The binder covers a patch of short strands and neighboring loops on the target, a cellulose synthase from Rhodoferax koreense (the sequence may be just one domain). The binder is a nanobody, with three variable loops, CDR1 to CDR3, on a supporting framework. All structures here are computed, and each outcome reflects a prediction about the interface, with no affinity measured.

Target sequence: MQSLIQIFKLDEVKKGIAKKTGNPYEIHTAQAALIDENGQIDTVGVLDIPPALREKVQPGLYAGSFAMKTNFQSGRIESVLTGLVPHVVRAAPPAPSTPAAKA

Starting nanobody: QVQLVESGGGLVQAGGSLRLSCAASGFTISSYNAWWYRQAPGKEREWVAAINSGDGSTWYADSVKGRFTISRDNAKNTVYLQMNSLKPEDTAVYYCNVFRLDSSGDVSFYWGQGTQVTVSA

In silico complex, binder last:
Amino acid sequence: MQSLIQIFKLDEVKKGIAKKTGNPYEIHTAQAALIDENGQIDTVGVLDIPPALREKVQPGLYAGSFAMKTNFQSGRIESVLTGLVPHVVRAAPPAPSTPAAKA
Amino acid sequence: QVQLVESGGGLVQAGGSLRLSCAASGFTISSYNAWWYRQAPGKEREWVAAINSGDGSTWYADSVKGRFTISRDNAKNTVYLQMNSLKPEDTAVYYCNVFRLDSSGDVSFYWGQGTQVTVSA
């Protein structure tokens, strides 16, 4: 299933060692808003970003794909982000100040 | 003609309060989700608060939760940010941004030019 996602910020990567396996792990998250099919903010919060997607992601608007998967530690079925495609903006708003790097 | 204008910034001492305004003209602000962002010199822009276009639900960044309140006055076509218990760390240019997804799947959003908030120790 797809959702429109506004990504505000990529969080600093958190690193650790998995207790069950002894393997290193990384936690990649973003501060984001999920936008529902009516164009309203559904929720704002912390979105887990698969590491494979992180290098292609910057603050901006995306079409996000999700799949249901079992969390092996908790046993709970959760939505997991599987893809992000930049959303094309057709309206021409005033540019955010970010491209001008403090301009 | 579409315009989004922030105002209400200024110099205030720590512990003080300010209310920022984000006034829209040329469109109806209540049909848009609204955001406040801020950017301090030398830092990345960060979001501060959000209000949705529907029932007016609100969200806040942890750094401002309990001190800042976003609101909307539809009669004045304006979004506000009430900032209480201000700290020097709140010093930044504050930006208003609005976002709407239309029935064709097209996205519109507008930014204001920002208003400076300076909090002195």

Residues are numbered sequentially along each chain, without an antibody numbering scheme. Each candidate makes its substitutions in the working design, the best so far, and is compared with it.

## What does F99W + D106G do?

The candidate ranks about level with the start, which remains the working design. In CDR3, Phe99 rests against the target's Leu4, Ile35 and Leu61, and the larger tryptophan keeps only the last two. Gly106, lacking a side chain, merely grazes the target's Arg90, and the binder's Val107 loses the target's His87. The extra ring area finds no new partner.

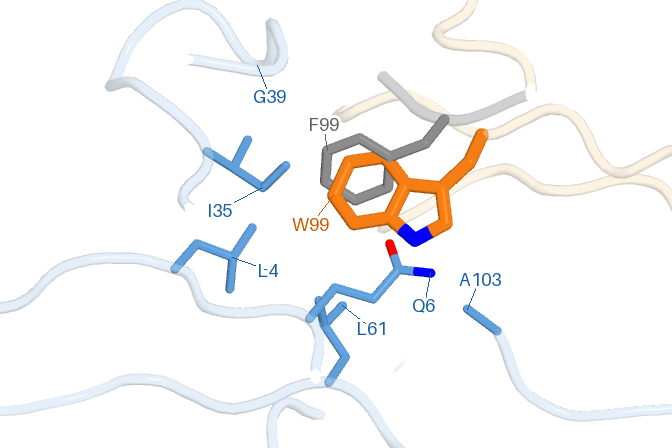
F99W near the target's Leu4, Ile35 and Leu61, with the old side chain gray, the new one orange and target residues blue. The close-ups each come from a single predicted structure, whose polar contacts are dashed; a bond that most other predictions lack is treated as absent in the text.

## How does V107F + F109W fare?

These CDR3 substitutions are predicted to be tolerated, without a gain, and are not kept. The binder shifts: Phe107 retains the target's Leu61 but trades His87 for Val89, while Trp109 meets Ala92 in place of Val89 and Pro93. The bigger side chains seem to rearrange contacts more than add to them.

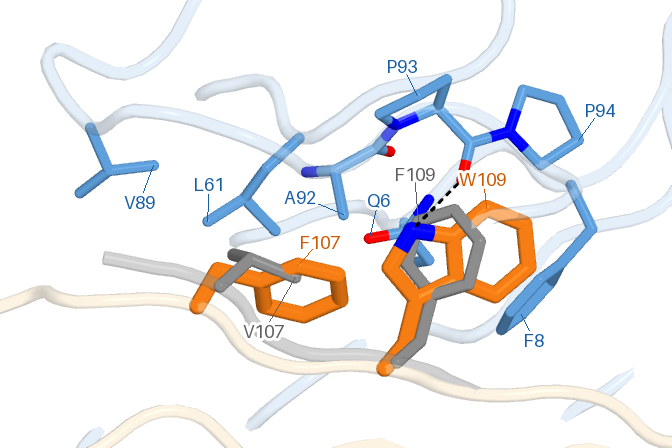
V107F + F109W near the target's Leu61, Val89, Ala92 and Pro93, with the old binder laid onto the new pose.

## What comes of W35Y + L101H?

The ranking hardly moves, so the working design stands. In CDR1, Tyr35 keeps tryptophan's contacts with the target's Phe8 and Ile41, drops Ala33 and hydrogen-bonds to Gln6. His101 in CDR3 retains the target's Leu4 but not Gly39. The pose shifts and the binder's Asn33 loses its bond to the target's Ile41 backbone, perhaps offsetting the new one.

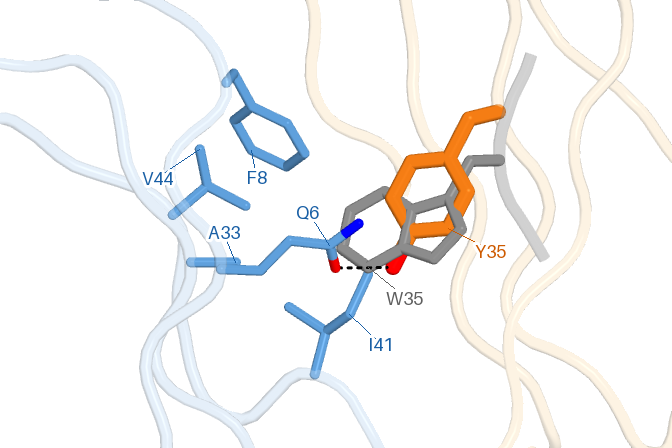
W35Y beside the target's Gln6, Phe8, Ala33 and Ile41.

## What happens with N52L + D106P?

This candidate ranks far lower and is dropped. Asn52 in CDR2 hydrogen-bonds to the backbone of the target's Ile41, which a leucine side chain cannot do. Proline replaces an aspartate lying against the target's Arg90 and may constrain CDR3. The model cannot place the binder reliably, so either explanation is an inference.

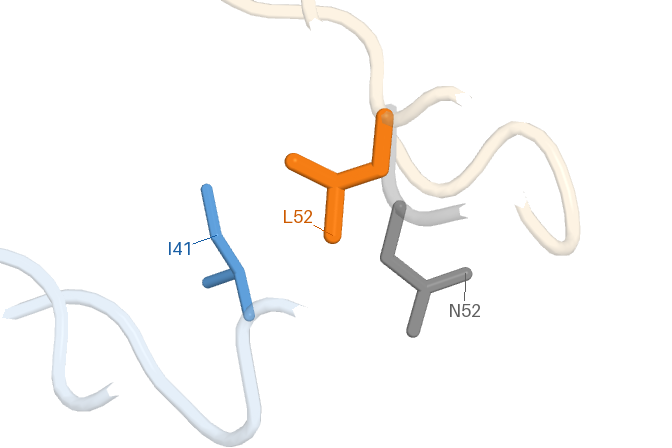
N52L next to the target's Ile41.

## And N52L + F109Y?

The pair is predicted to be harmful and is set aside. Leucine again removes the amide that bonds to the target's Ile41, while tyrosine adds a hydroxyl to a ring lying against the target's Val89 and Pro93. No dependable pose emerges. Suspicion falls on the shared N52L, though it is not tested alone.

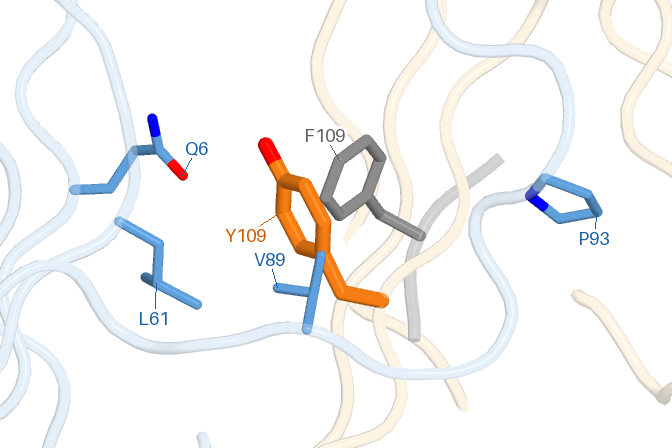
F109Y near the target's Gln6, Val89 and Pro93.

## Where does L101I + S108A rank?

It ranks much the same, and neither CDR3 substitution is carried forward. Ile101, branched closer to the backbone than leucine, keeps the target's Gly39 but loses Leu4. Position 108 has no lasting contact as serine or alanine. The Leu4 contact appears dispensable here.

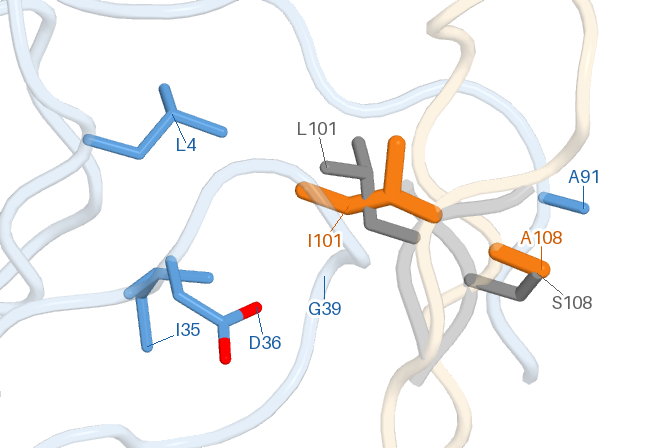
L101I + S108A with the target's Leu4, Ile35, Gly39 and Ala91.

## What follows from G54Q + F109R?

The candidate ranks higher and becomes the working design. Gly54 in CDR2 only brushes the target's Gln40, whereas Gln54 lies against it and hydrogen-bonds through the backbone. The binder's Ser53 gains a bond to Gln40 too. In CDR3, Arg109 exchanges phenylalanine's contacts with the target's Val89 and Pro93 for a hydrogen bond to Gln6. Pairing with these two target glutamines plausibly helps, though the credit cannot be divided.

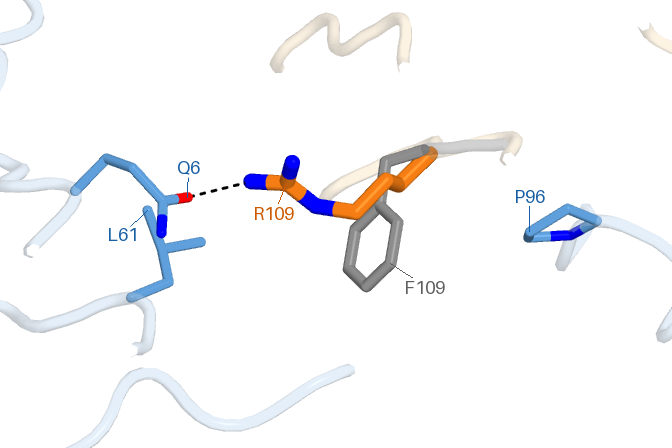
F109R near the target's Gln6, Leu61 and Pro96, with the old binder laid onto the new pose.

## What does F99I + D106E do?

By the model, this candidate is less likely to bind, and it is discarded. Phe99 now leans on the target's Ile35, which the shorter isoleucine may reach less well. Glu106 keeps the charge of an aspartate that only skims the target's Arg90. The pose is too uncertain to show which change matters.

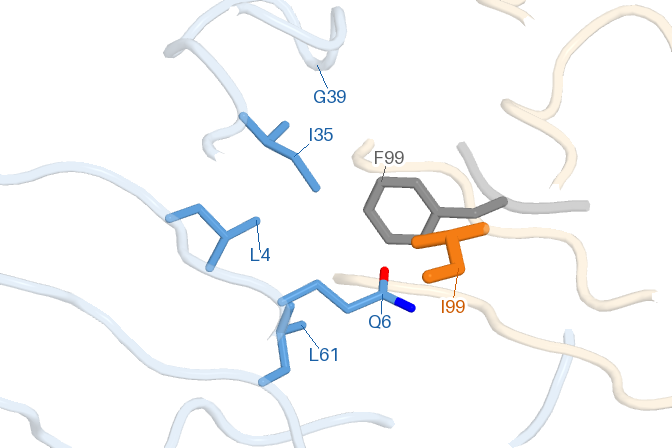
F99I among the target's Leu4, Ile35 and Leu61.

## How does S53F + S108T fare?

The pair is predicted to be advantageous, and both substitutions enter the working design. Phe53 gives up serine's hydrogen bond to the target's Gln40 and spreads its ring over Gly39 and Gln40. The binder's Asn52 gains a bond to Gln40 as Gln54 loses one. Thr108 just reaches the target's Arg90, where serine had no steady partner. These mixed changes do not clearly explain the gain.

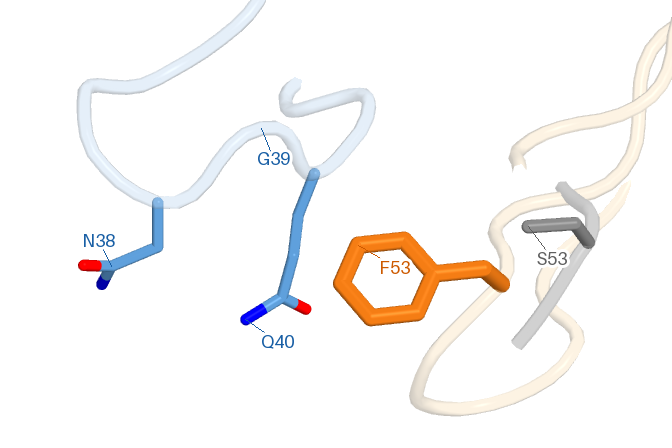
S53F beside the target's Asn38, Gly39 and Gln40.

## What comes of W59I + V107L?

These substitutions are predicted to be severely damaging and are rejected. Trp59 in CDR2 covers the target's Ile41, Thr43 and Val44. Val107 sits among the target's Leu61, His87 and Val89, its backbone bonded to that of Arg90. Both replacements are hydrophobic, so shape may be the trouble, particularly the loss of a flat ring at 59. The uncertain pose leaves this open.

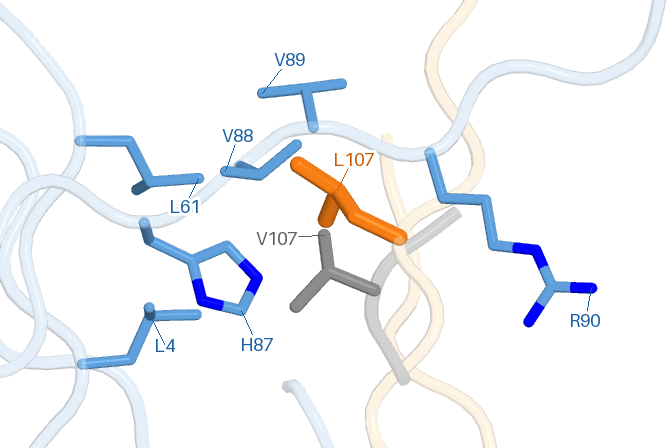
V107L near the target's Leu61, His87, Val89 and Arg90.

## What about N52L + S103K?

The candidate ranks much lower, with no trustworthy pose, and the working design is unchanged. Asn52 now hydrogen-bonds to both the target's Gln40 and the Ile41 backbone, while Ser103 in CDR3 has no regular partner. Every candidate containing N52L falls, whatever accompanies it, which suggests that the amide matters.

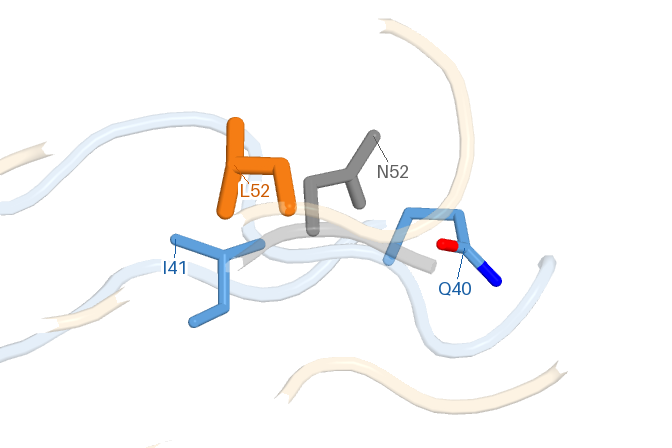
N52L beside the target's Gln40 and Ile41.

## Where does F99I + L101D rank?

It ranks far below the working design and is not kept. Isoleucine removes the ring that meets the target's Ile35 and Leu61. Aspartate puts a negative charge where Leu101 touches the target's Leu4, Gly39 and acidic Glu37. Lost packing and charge repulsion are both plausible, but the model finds no convincing placement.

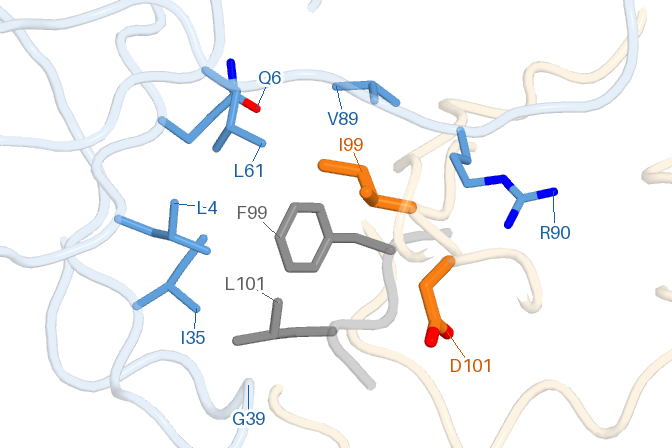
F99I + L101D near the target's Leu4, Ile35, Gly39 and Leu61, with the variant laid onto the earlier design's pose.

## What happens with L101R + V107P?

The model makes this candidate far less likely to bind, so it is dropped. Arg101 keeps leucine's neighbors and adds a hydrogen bond to the target's Gln2 backbone. Pro107 also keeps its side-chain contacts, but proline has no backbone NH, and the bond to the target's Arg90 disappears. So do the binder's bonds from Gly105 to His87 and from Asn52 to Gln40. Disrupted backbone pairing along CDR3 is a likely cause.

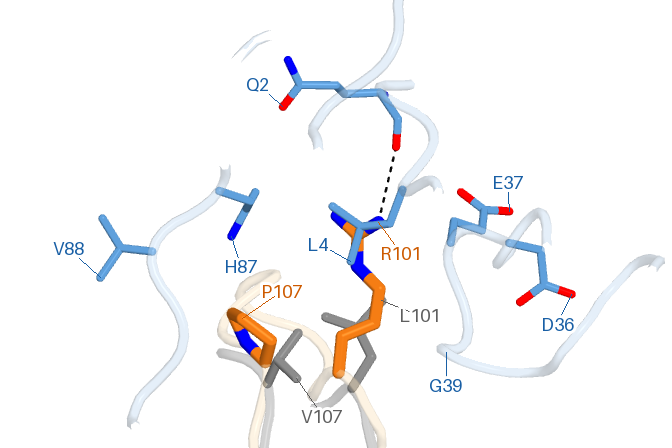
L101R + V107P with the target's Gln2, Leu4, Glu37 and His87.

## What follows from F53S + W59F?

The pair is predicted to be helpful and gives a new working design. Restored to serine, position 53 hydrogen-bonds to the target's Gln40 through both side chain and backbone. The binder's Asn33 also gains a bond to Gln40, while Asn52 loses its own. Phe59 keeps the target's Ile41 and Val44 but lets go of Thr43, so a smaller ring seems sufficient. Serine's return suggests that the earlier gain need not have come from Phe53.

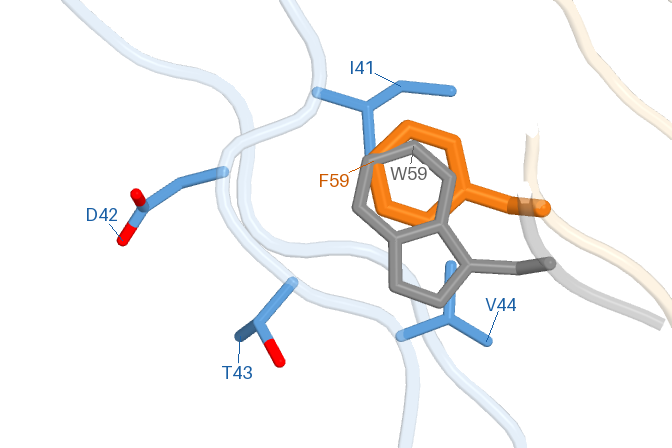
W59F against the target's Ile41, Thr43 and Val44.

## How does N33V + Y110I fare?

This candidate ranks far lower and is set aside. Asn33 in CDR1 hydrogen-bonds to the target's Gly39 backbone and Gln40, whereas valine can only nestle against Gln40 and Ile41. In CDR3, Ile110 loses tyrosine's contact with the target's Ala92. The binder shifts, separating its Tyr37 from the target's Phe8 and breaking Arg109's backbone bond to Arg90. Either substitution could set off these losses.

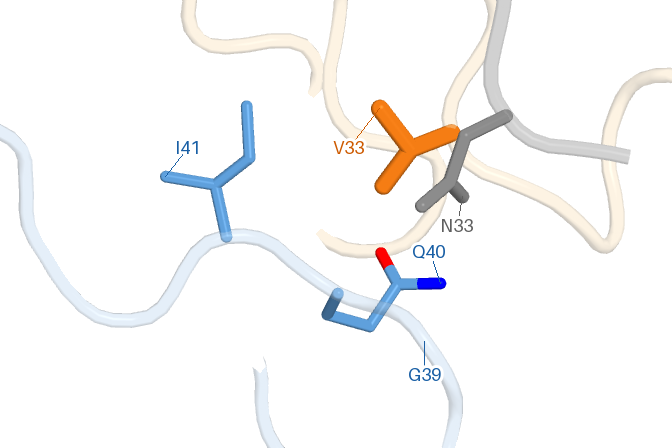
N33V beside the target's Gly39, Gln40 and Ile41.

## What does Q54Y + G105Y do?

The pair is predicted to be harmful, and the working design stays. Tyr54 loses glutamine's hold on the target's Gln40. Tyr105 only grazes the target's His87 and Val88, without glycine's backbone bond to His87. The binder's bonds from Asn33 to Gln40 and from Arg109 to Arg90 also go. The rings may be too bulky for these loop positions.

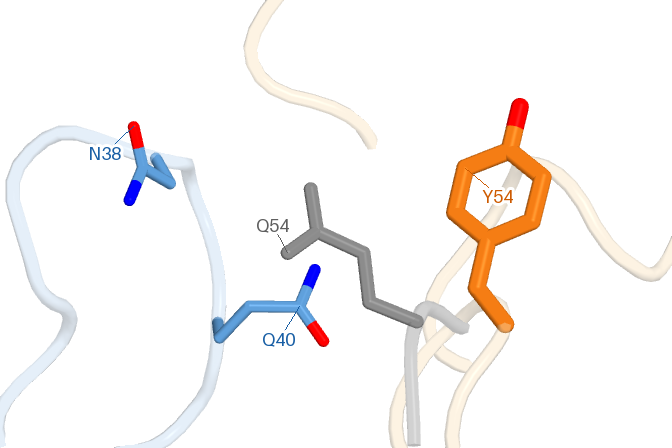
Q54Y near the target's Asn38 and Gln40.

## Which design leads overall?

The design produced by F53S + W59F leads, carrying G54Q + W59F + S108T + F109R relative to the start. It ranks far higher than the start, though its predicted interface is only moderately confident.

Final nanobody: QVQLVESGGGLVQAGGSLRLSCAASGFTISSYNAWWYRQAPGKEREWVAAINSQDGSTFYADSVKGRFTISRDNAKNTVYLQMNSLKPEDTAVYYCNVFRLDSSGDVTRYWGQGTQVTVSA

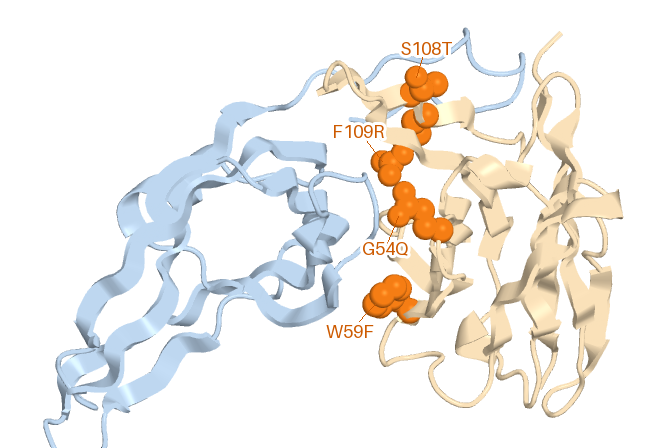
The whole final complex, with the target pale blue, the binder pale orange and side chains that differ from the start as orange spheres.

## What does this target want from a binder?

The predictions favor polar side chains along the target's loop from Gly39 to Ile41, supplied by the binder's Asn33, Asn52, Ser53 and Gln54. Beside them, they favor aromatic rings. The binder's Trp35, Tyr37 and Trp47 meet the target's Phe8, Phe59 covers Ile41 and Val44, and Phe99 meets Ile35 and Leu61. Hydrophobic Leu101 lies against the target's Leu4.

The favored CDR3 also pairs with the target's backbone, through Gly105 to His87 and through Val107 and Arg109 to Arg90. The binder's Arg109 side chain reaches the target's Gln6, and Asp106 forms a salt bridge with Arg90.

The predictions disfavor leucine at binder position 52 most consistently, followed by isoleucine at 99. They also caution against valine at 33, isoleucine at 59 or 110, aspartate at 101, proline at 106 or 107, and tyrosine at 54 or 105, although each of these is seen only alongside another substitution.